# Tuning a nanobody against a TauD/TfdA-like protein

The target was a TauD/TfdA-like domain-containing protein from Gammaproteobacteria bacterium TMED36. Its site combined a partly hydrophobic patch near the N-terminus with neighboring segments rich in charged side chains.

Target sequence: MKVIVNYGDLGSGIDLKELLLSFGIVHIKNAELNIIEFAELAEKLGKPLKTEKHTVNQYVQMVSTDGLFEDKEVDWHNDWSYGRGNYYGTILYNVKSGSLANTYFVDMADAPRELKKKYKNEVGEYFPPESLQEKCFTEKQIRILKKMKVTRPFVQKYNDKEILYCSLGTINKDFPDIREFAENNSYKHEWEEGDILIWDNMRMMHKRDSFKGERTLWRVQFAI

Starting nanobody: QVQLVESGGALVQPGGSLRLSCAASGFTLKNQVMRWYRQAPGKEREWVAGMSRSGKYMSYEDSVKGRFTISRDDARNTVYLQMNSLKPEDTAVYYCNVLSWDSYWGQGTQVTVSS

Folding the sequences together gives this model.
């Protein structure tokens, strides 16, 4: 479930945070921002997470053929599933047109009652995928992550909602029933130039197709 | 005991209008995310419309934008779906839903759009 807003209407007092927490995905059309304006927009949503790789400043990352994940597909996941921290959101801005990759989302608050009941007392263990380890972490950091054994309950209360949390691409084993739900209940976003997409990272599991050609997106991850 | 009861479904001709009601009991709709879904015969239930917690913001599935309006009356503890310019493809059982930790569904109300 998503809500669409025209960029030109943001000055009318639209509460982007309420939209995000209510609908899970906010799509802003026809944006035209420089990096400072984009960073400021992200700060209105929450506290930006500092990053040190593939950045255009300390918070804004570039997602391109030369950046994070390059042109490869990215399986169903929640960002920072293997890290410590609570609620995160992500904002992406398609600065330069030409991307062919689609982004898919599934609202894990809508997971069937049967799945939520099945996993109610279970926890998942999370670890970064191998493709991310080489680009984003030192061997020391990987050893620390292995010792931490980051775990998360499957069924969680989150912002007065019950969600089924299962980052399929980073969890320690496969869950075919949850994957089937995700594949059959996904929303596809087809990127256009000037698109900004904001999503609730705890609630929305997402994946990305592989792509070819030039693409420039700016990304900020933030605490909600 | 929490309950959602939909009403207002009817047989209507193409181009007609209907207003669906969803009355809540056992809890307060104010500050809840309210949603309408529909399910046509042999199809999966699909999202139609949603309202933010404050009631200030609404979102609609593309095929119903401009024709359907979600609204809420806090004093009556009821959410509505106003459906205008109805089409045969709008024929379905319509359900209201509250997105919460005890996510609840009503029994549905049948809308049939036919000549």
């Amino acid at each position: 479930m998503k809500v669409i807003v025209n960029y030109g209407d943001l000055g009318s007092g639209i509460d982007l945070k309420e939209l995000l927490l209510s609908f899970g995905i906010v799509h802003i059309k026809n944006a035209e921002l420089n990096i400072i304006e984009f960073a400021e927009l992200a700060e209105k949503l929450g506290k930006p997470l500092k990053t040190e790789k593939h950045t255009v400043n300390q918070y804004v990352q570039m997602v391109s053929t030369d950046g994070l994940f390059e042109d490869k597909e990215v399986d169903w996941h929640n960002d920072w599933s293997y890290g410590r921290g609570n609620y995160y959101g992500t904002i992406l801005y398609n600065v330069k047109s030409g991307s062919l990759a689609n982004t898919y989302f599934v609202d894990m608050a809508d997971a069937p009652r049967e799945l939520k009941k099945k996993y109610k007392n279970e926890v998942g263990e999370y670890f970064p995928p191998e493709s991310l380890q080489e680009k984003c972490f030192t061997e020391k950091q990987i050893r620390i992550l292995k010792k931490m054994k980051v775990t998360r309950p499957f069924v969680q209360k989150y912002n007065d909602k019950e969600i089924l949390y299962c980052s399929l691409g980073t969890i320690n084993k496969d869950f075919p029933d949850i994957r089937e739900f995700a594949e059959n209940n996904s929303y596809k976003h087809e990127w256009e130039e000037g698109d900004i997409l904001i999503w609730d990272n705890m609630r929305m599991m997402h994946k990305r197709d592989s792509f070819k050609g030039e693409r420039t997106l700016w990304r900020v991850q933030f605490a909600i | 005991q929490v309950q959602l009861v939909e009403s207002g479904g009817a047989l209507v001709q193409p181009g007609g209008s209907l207003r669906l009601s969803c009355a809540a009991s056992g809890f307060t709709l104010k500050n809840q995310v309210m949603r309408w879904y529909r399910q046509a015969p042999g199809k999966e239930r699909e999202w139609v419309a949603g309202m933010s917690r404050s009631g200030k913001y609404m979102s609609y599935e593309d095929s119903v934008k401009g024709r359907f309006t979600i609204s809420r009356d806090d004093a009556r503890n009821t959410v509505y779906l106003q459906m205008n310019s109805l089409k045969p493809e709008d024929t379905a059982v319509y359900y209201c839903n509250v997105l919460s930790w005890d996510s609840y569904w009503g029994q549905g109300t049948q809308v049939t759009v036919s000549s």

Residues are numbered sequentially along each chain, without an antibody numbering scheme. At the start, the nanobody's CDR2 lay against the target helix bearing Glu18, Leu19, Ser22 and Phe23, while CDR3 reached target Lys157, Asp160 and Lys161. Each mutant was built from, and compared with, the best design so far, called the working design. All structures and binding effects here are predictions, and experiments might show something different.

## 1. V33L + S52L + Y57G

Predicted affinity decreased sharply with V33L + S52L + Y57G, and the mutant could not be placed reliably. Binder Val33 had rested on target Ser22, binder Ser52 had hydrogen-bonded to target Glu18, and binder Tyr57 had covered target Ile14, Asp15, Glu18 and Leu19. Crowding by the leucines or loss of the ring could have been responsible.

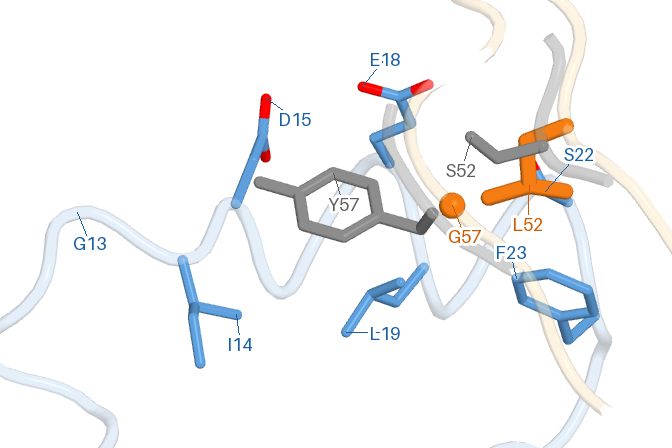
Y57G and S52L, overlaid on the earlier pose near target Asp15, Glu18 and Phe23, with old side chains gray, new ones orange and target residues blue. The close-ups each come from a single predicted structure, whose polar contacts are dashed; the description keeps to bonds found in a majority of the models.

## 2. S52Q + K56Y + L99Y

S52Q + K56Y + L99Y caused a large decrease in predicted affinity and left no dependable pose. Binder Lys56 had only grazed target Gly13, while binder Leu99 had leaned on target Lys161. Glutamine may have been too long for the serine's place beside target Glu18 and Phe23, though its effect was not isolated.

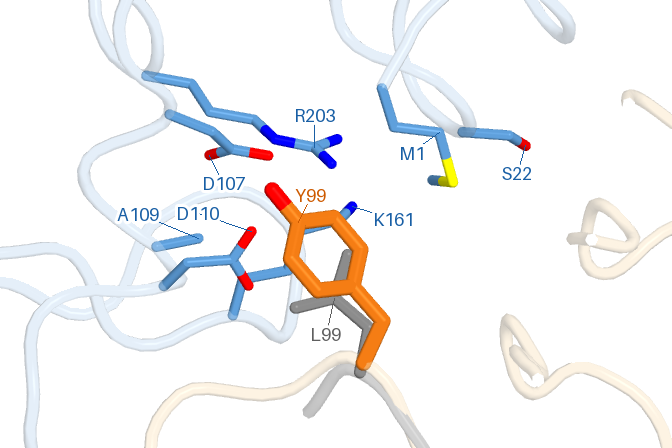
L99Y, overlaid on the earlier pose near target Asp107, Lys161 and Arg203.

## 3. Y57F

Y57F decreased predicted affinity greatly, and the binding mode became uncertain. Binder Tyr57 had hydrogen-bonded to the backbone of target Asp15. Phenylalanine keeps the ring and lacks only the hydroxyl, which suggests that this polar anchor mattered beyond the ring's packing.

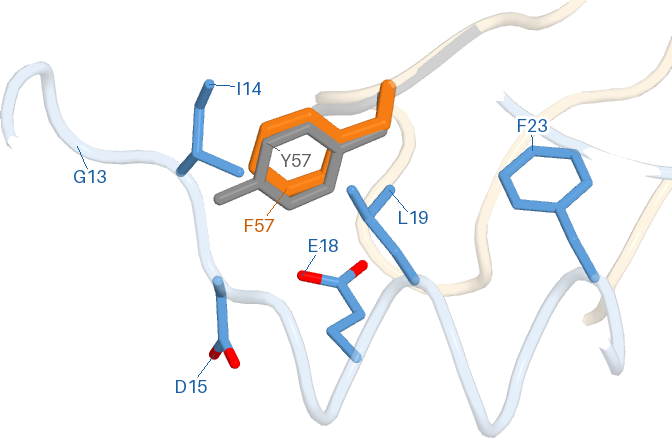
Y57F beside target Ile14, Asp15, Glu18 and Leu19.

## 4. S52D + L99V + S100A

With S52D + L99V + S100A, predicted affinity fell steeply, and no trustworthy complex emerged. Aspartate would have brought a negative charge beside target Glu18, a plausible source of repulsion. The other replacements trimmed side chains near target Lys161, and their share could not be separated.

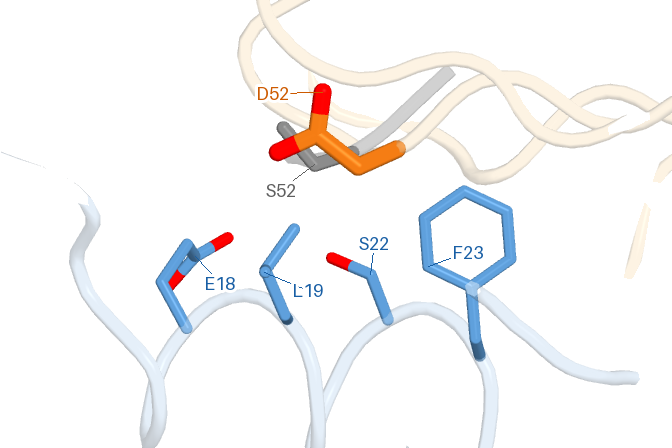
S52D beside target Glu18, Ser22 and Phe23.

## 5. V33F

Predicted affinity decreased with V33F. The ring kept valine's contact with target Ser22 and also reached target Phe23. Elsewhere, binder Leu99 met target Ala109, but binder Arg53 came close to the similarly charged target Lys161. The extra bulk may have shifted the interface at a cost that the new packing did not repay.

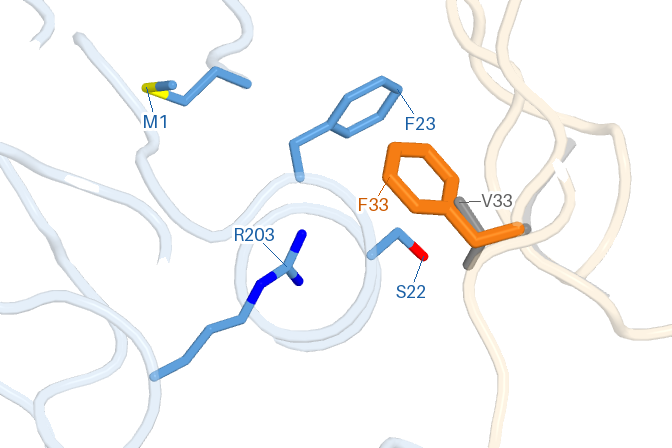
V33F beside target Ser22 and Phe23.

## 6. W101Y

W101Y left predicted affinity essentially unchanged and was not adopted. Binder Trp101 had lain against target Lys157 and shared a backbone hydrogen bond with target Asp160, whereas tyrosine made no lasting contact. Those interactions apparently contributed little in this setting.

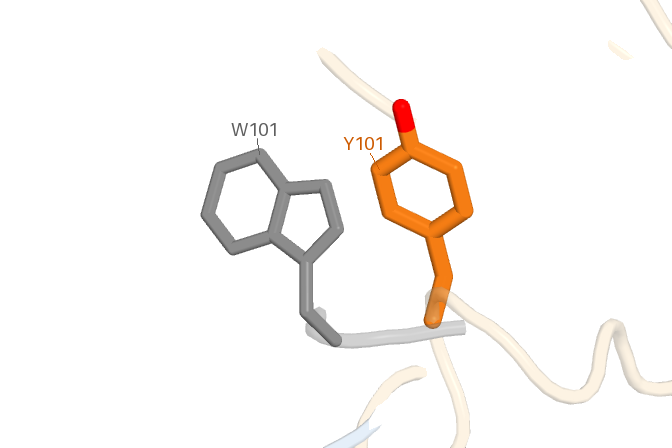
W101Y, with the old binder overlaid on the new pose and no target residue near enough to draw.

## 7. S54D

The S54D mutant showed a decrease in predicted affinity. Binder Ser54 had held target Glu18 through backbone and side-chain hydrogen bonds. Aspartate lost these and put acid beside acid, while binder Ser52 also let go of the glutamate. A new salt bridge from binder Arg53 to target Glu18 seemingly could not compensate.

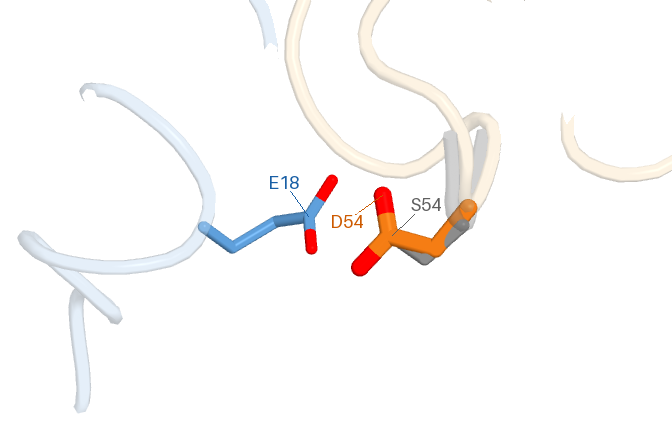
S54D beside target Glu18.

## 8. S52M + L99S + W101K

A large decrease in predicted affinity followed S52M + L99S + W101K, with no reliable pose to inspect. Methionine could not have reproduced serine's hydrogen bond to target Glu18. The other replacements removed a hydrophobic side chain beside target Lys161 and introduced positive charge where target Lys157 had been, so any of them might have contributed.

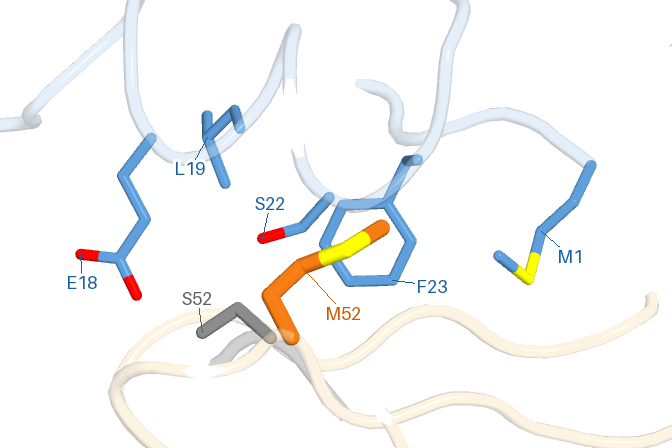
S52M, overlaid on the earlier pose near target Glu18, Ser22 and Phe23.

## 9. S54I + L99Y + W101E

S54I + L99Y + W101E decreased predicted affinity. Binder Tyr99 packed more widely than leucine and hydrogen-bonded to target Asp107 and Arg203. However, binder Glu101 found no stable partner, and binder positions 52 and 54 lost their hydrogen bonds to target Glu18. As with S54D, disrupting that network may have outweighed gains elsewhere.

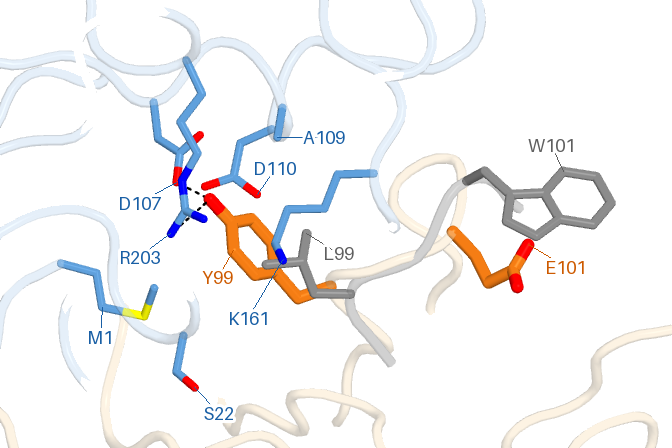
L99Y and W101E, with target Asp107, Lys161 and Arg203.

## 10. N31G

Predicted affinity held about level with N31G. Neither asparagine nor glycine at this CDR1 position engaged the target consistently, which fits the lack of effect. The starting nanobody remained the working design.

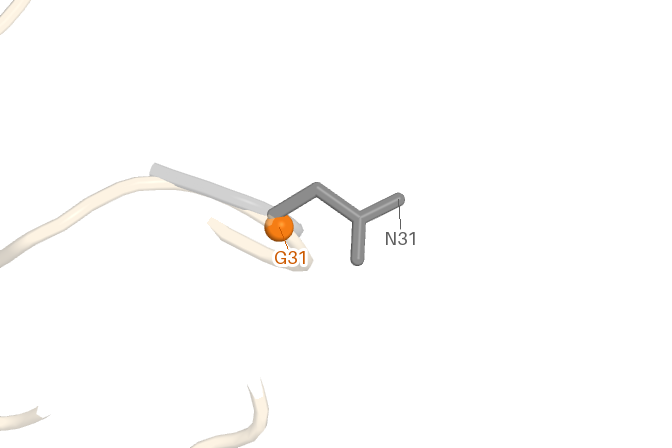
N31G, with no target residue within drawing distance.

## 11. V33L + R35K + R53S

For V33L + R35K + R53S, predicted affinity decreased greatly, and the pose was unresolved. Binder Arg35 and Arg53 had formed salt bridges with target Asp110 and Asp160, respectively. Lysine keeps the charge with less reach, serine drops it, and leucine adds bulk near target Ser22. Which mattered most remained unclear.

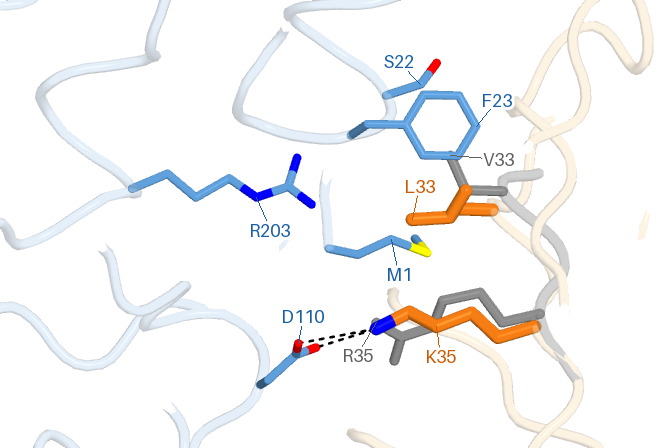
R35K and V33L, with target Ser22, Asp110 and Arg203.

## 12. S52Y + Y57K + L99A

S52Y + Y57K + L99A sharply decreased predicted affinity and gave no convincing placement. Against the target's Glu18 helix, a small side chain became bulky and an anchoring ring became a flexible chain. Either could have upset the fit, as could the reduced reach of alanine toward target Lys161.

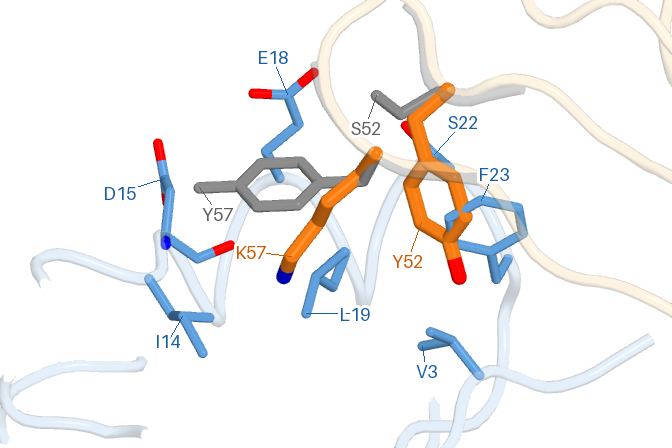
Y57K and S52Y, overlaid on the earlier pose near target Asp15, Glu18 and Phe23.

## 13. S100A

Predicted affinity increased with S100A, and this mutant became the working design. Like serine, alanine at this CDR3 position only brushed target Asp160 and Lys161, so its own contacts did not explain the gain. The effect may have been indirect: binder Leu99 gained packing against target Ala109 and binder Arg53 against target Ser22, although that arginine also approached target Lys161.

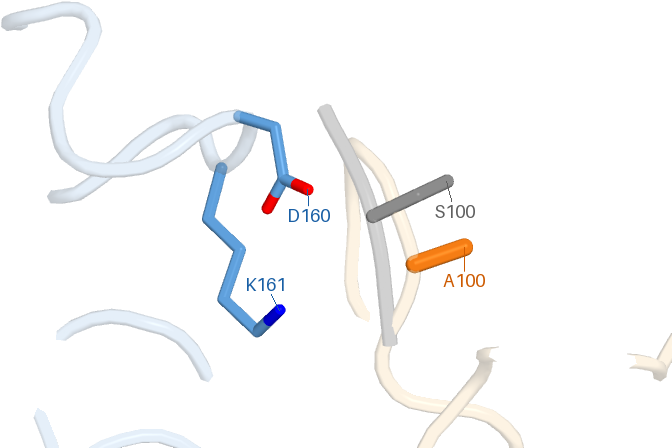
S100A beside target Asp160 and Lys161.

## 14. N31G + L99E + A100S

N31G + L99E + A100S brought a decrease in predicted affinity. Binder Glu99 formed salt bridges with target Lys161 and Arg203, but lost contact with target Ala109 and sat near the acidic target Asp107. Binder Gly31 stayed unengaged. The restored binder Ser100 hydrogen-bonded to the backbone of target Asp160, yet it undid a favorable replacement, so the glutamate could not take sole blame.

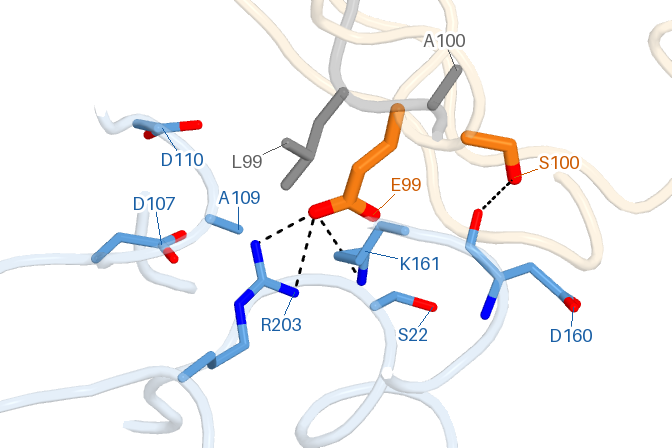
L99E and A100S, with target Asp107, Asp160, Lys161 and Arg203.

## 15. S54T + S59N + L99I

Predicted affinity dropped steeply with S54T + S59N + L99I. Binder Thr54 preserved the hydrogen bonds to target Glu18. Binder Asn59 touched target Phe23 but gave up serine's bond to the backbone of target Lys2 and its contact with target Val3. Binder Ile99 no longer reached target Ala109. These losses were plausible causes, though none was tested alone.

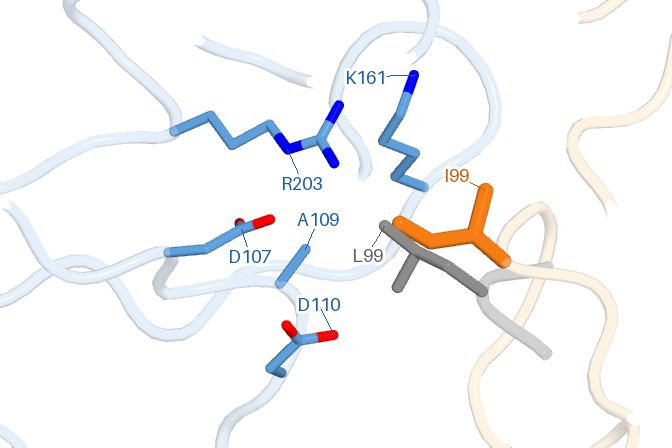
L99I beside target Ala109 and Lys161.

## 16. R53M + W101Y + D102Y

R53M + W101Y + D102Y increased predicted affinity, and all three joined S100A in the working design. Binder Met53 kept the backbone hydrogen bond to target Ser22 and spread over target Glu18 and Leu21. It gave up arginine's salt bridge with target Asp160, but also removed a positive charge near target Lys161.

Binder Tyr101 retained the contacts that tryptophan had by then, including a backbone hydrogen bond with target Glu162. Binder Asp102 had paired with target Arg113 and Lys116 while lying near the like-charged Glu162; tyrosine instead rested on target Arg113 and Glu162. Binder Arg35 also gained a salt bridge with target Asp107. Uncharged packing may have suited this surface of mixed charges, although the credit belonged to the combination.

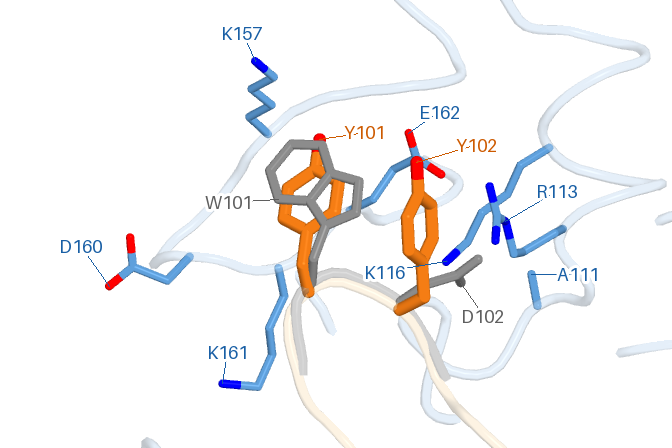
W101Y and D102Y, with target Arg113, Lys157 and Glu162.

## 17. V33Y + R35D + Y57K

The V33Y + R35D + Y57K mutant showed a large decrease in predicted affinity and had no settled pose. Charge reversal at binder position 35 would have turned attraction to target Asp107 and Asp110 into repulsion. The mutant also enlarged binder Val33 and removed binder Tyr57, both previously sensitive to single replacements.

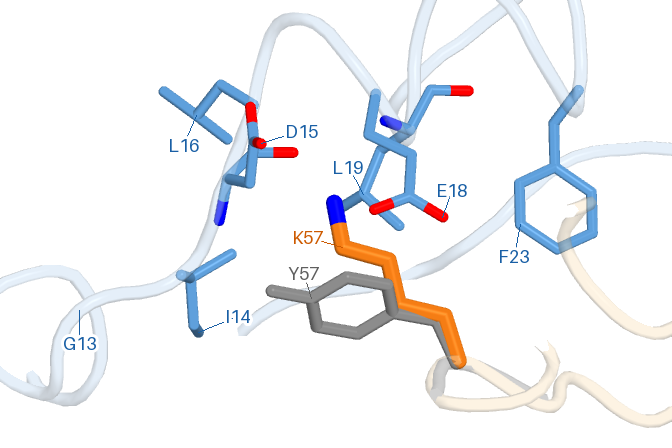
Y57K, overlaid on the earlier pose near target Asp15, Glu18 and Leu19.

## 18. R35P

R35P decreased predicted affinity sharply. Proline touched target Met1 but lost the salt bridges to target Asp107 and Asp110, and a new hydrogen bond from binder Tyr37 to target Asp110 apparently fell short of replacing them. Proline may also have strained the backbone.

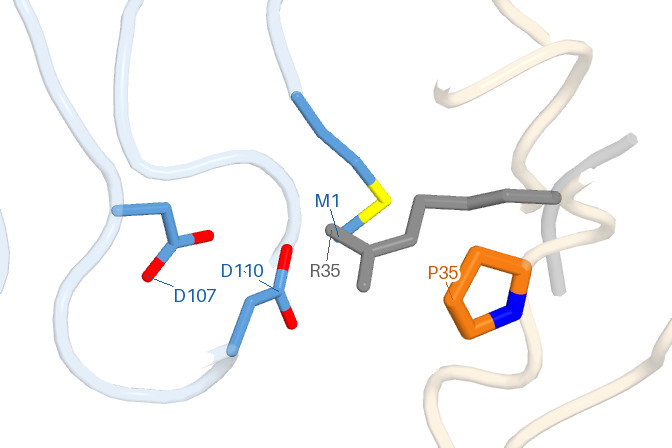
R35P, with target Met1, Asp107 and Asp110.

## The final design

The best design was mutant 16, carrying R53M + S100A + W101Y + D102Y. Its predicted affinity was far higher than the starting nanobody's, and its interface was modelled with confidence.

Final sequence: QVQLVESGGALVQPGGSLRLSCAASGFTLKNQVMRWYRQAPGKEREWVAGMSMSGKYMSYEDSVKGRFTISRDDARNTVYLQMNSLKPEDTAVYYCNVLAYYSYWGQGTQVTVSS

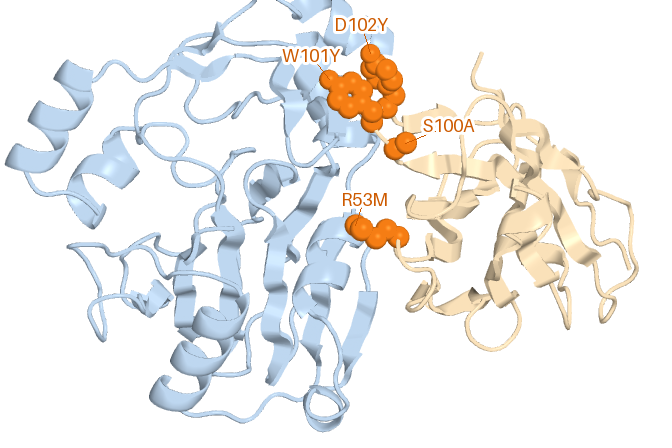
The whole final complex, with the target pale blue, the binder pale orange and side chains that differ from the start as orange spheres.

## What this target wants from a binder

Along the target's N-terminal region, the predictions favored hydroxyl-bearing binder residues: Ser52 and Ser54 to hold target Glu18, Tyr57 to pack and bond to the backbone of target Asp15, and probably Ser59 for the backbone of target Lys2. They also favored binder Arg35 opposite target Asp107 and Asp110, and a compact Val33 against target Ser22.

In the binder's CDR3, the predictions preferred alanine to serine at position 100, and no mutant replacing Leu99 improved, though all carried other changes. Binder Met53, Tyr101 and Tyr102 were favored as a group, offering uncharged packing where the target's charges were mixed.

The predictions argued against acids beside target Glu18, an aromatic ring at binder position 33, and losing binder Arg35 or the hydroxyl of binder Tyr57. Larger side chains at binder position 52 also looked risky, although they appeared only in combinations. Extra contacts were not favored when they came at the expense of the hydrogen bonds to target Glu18.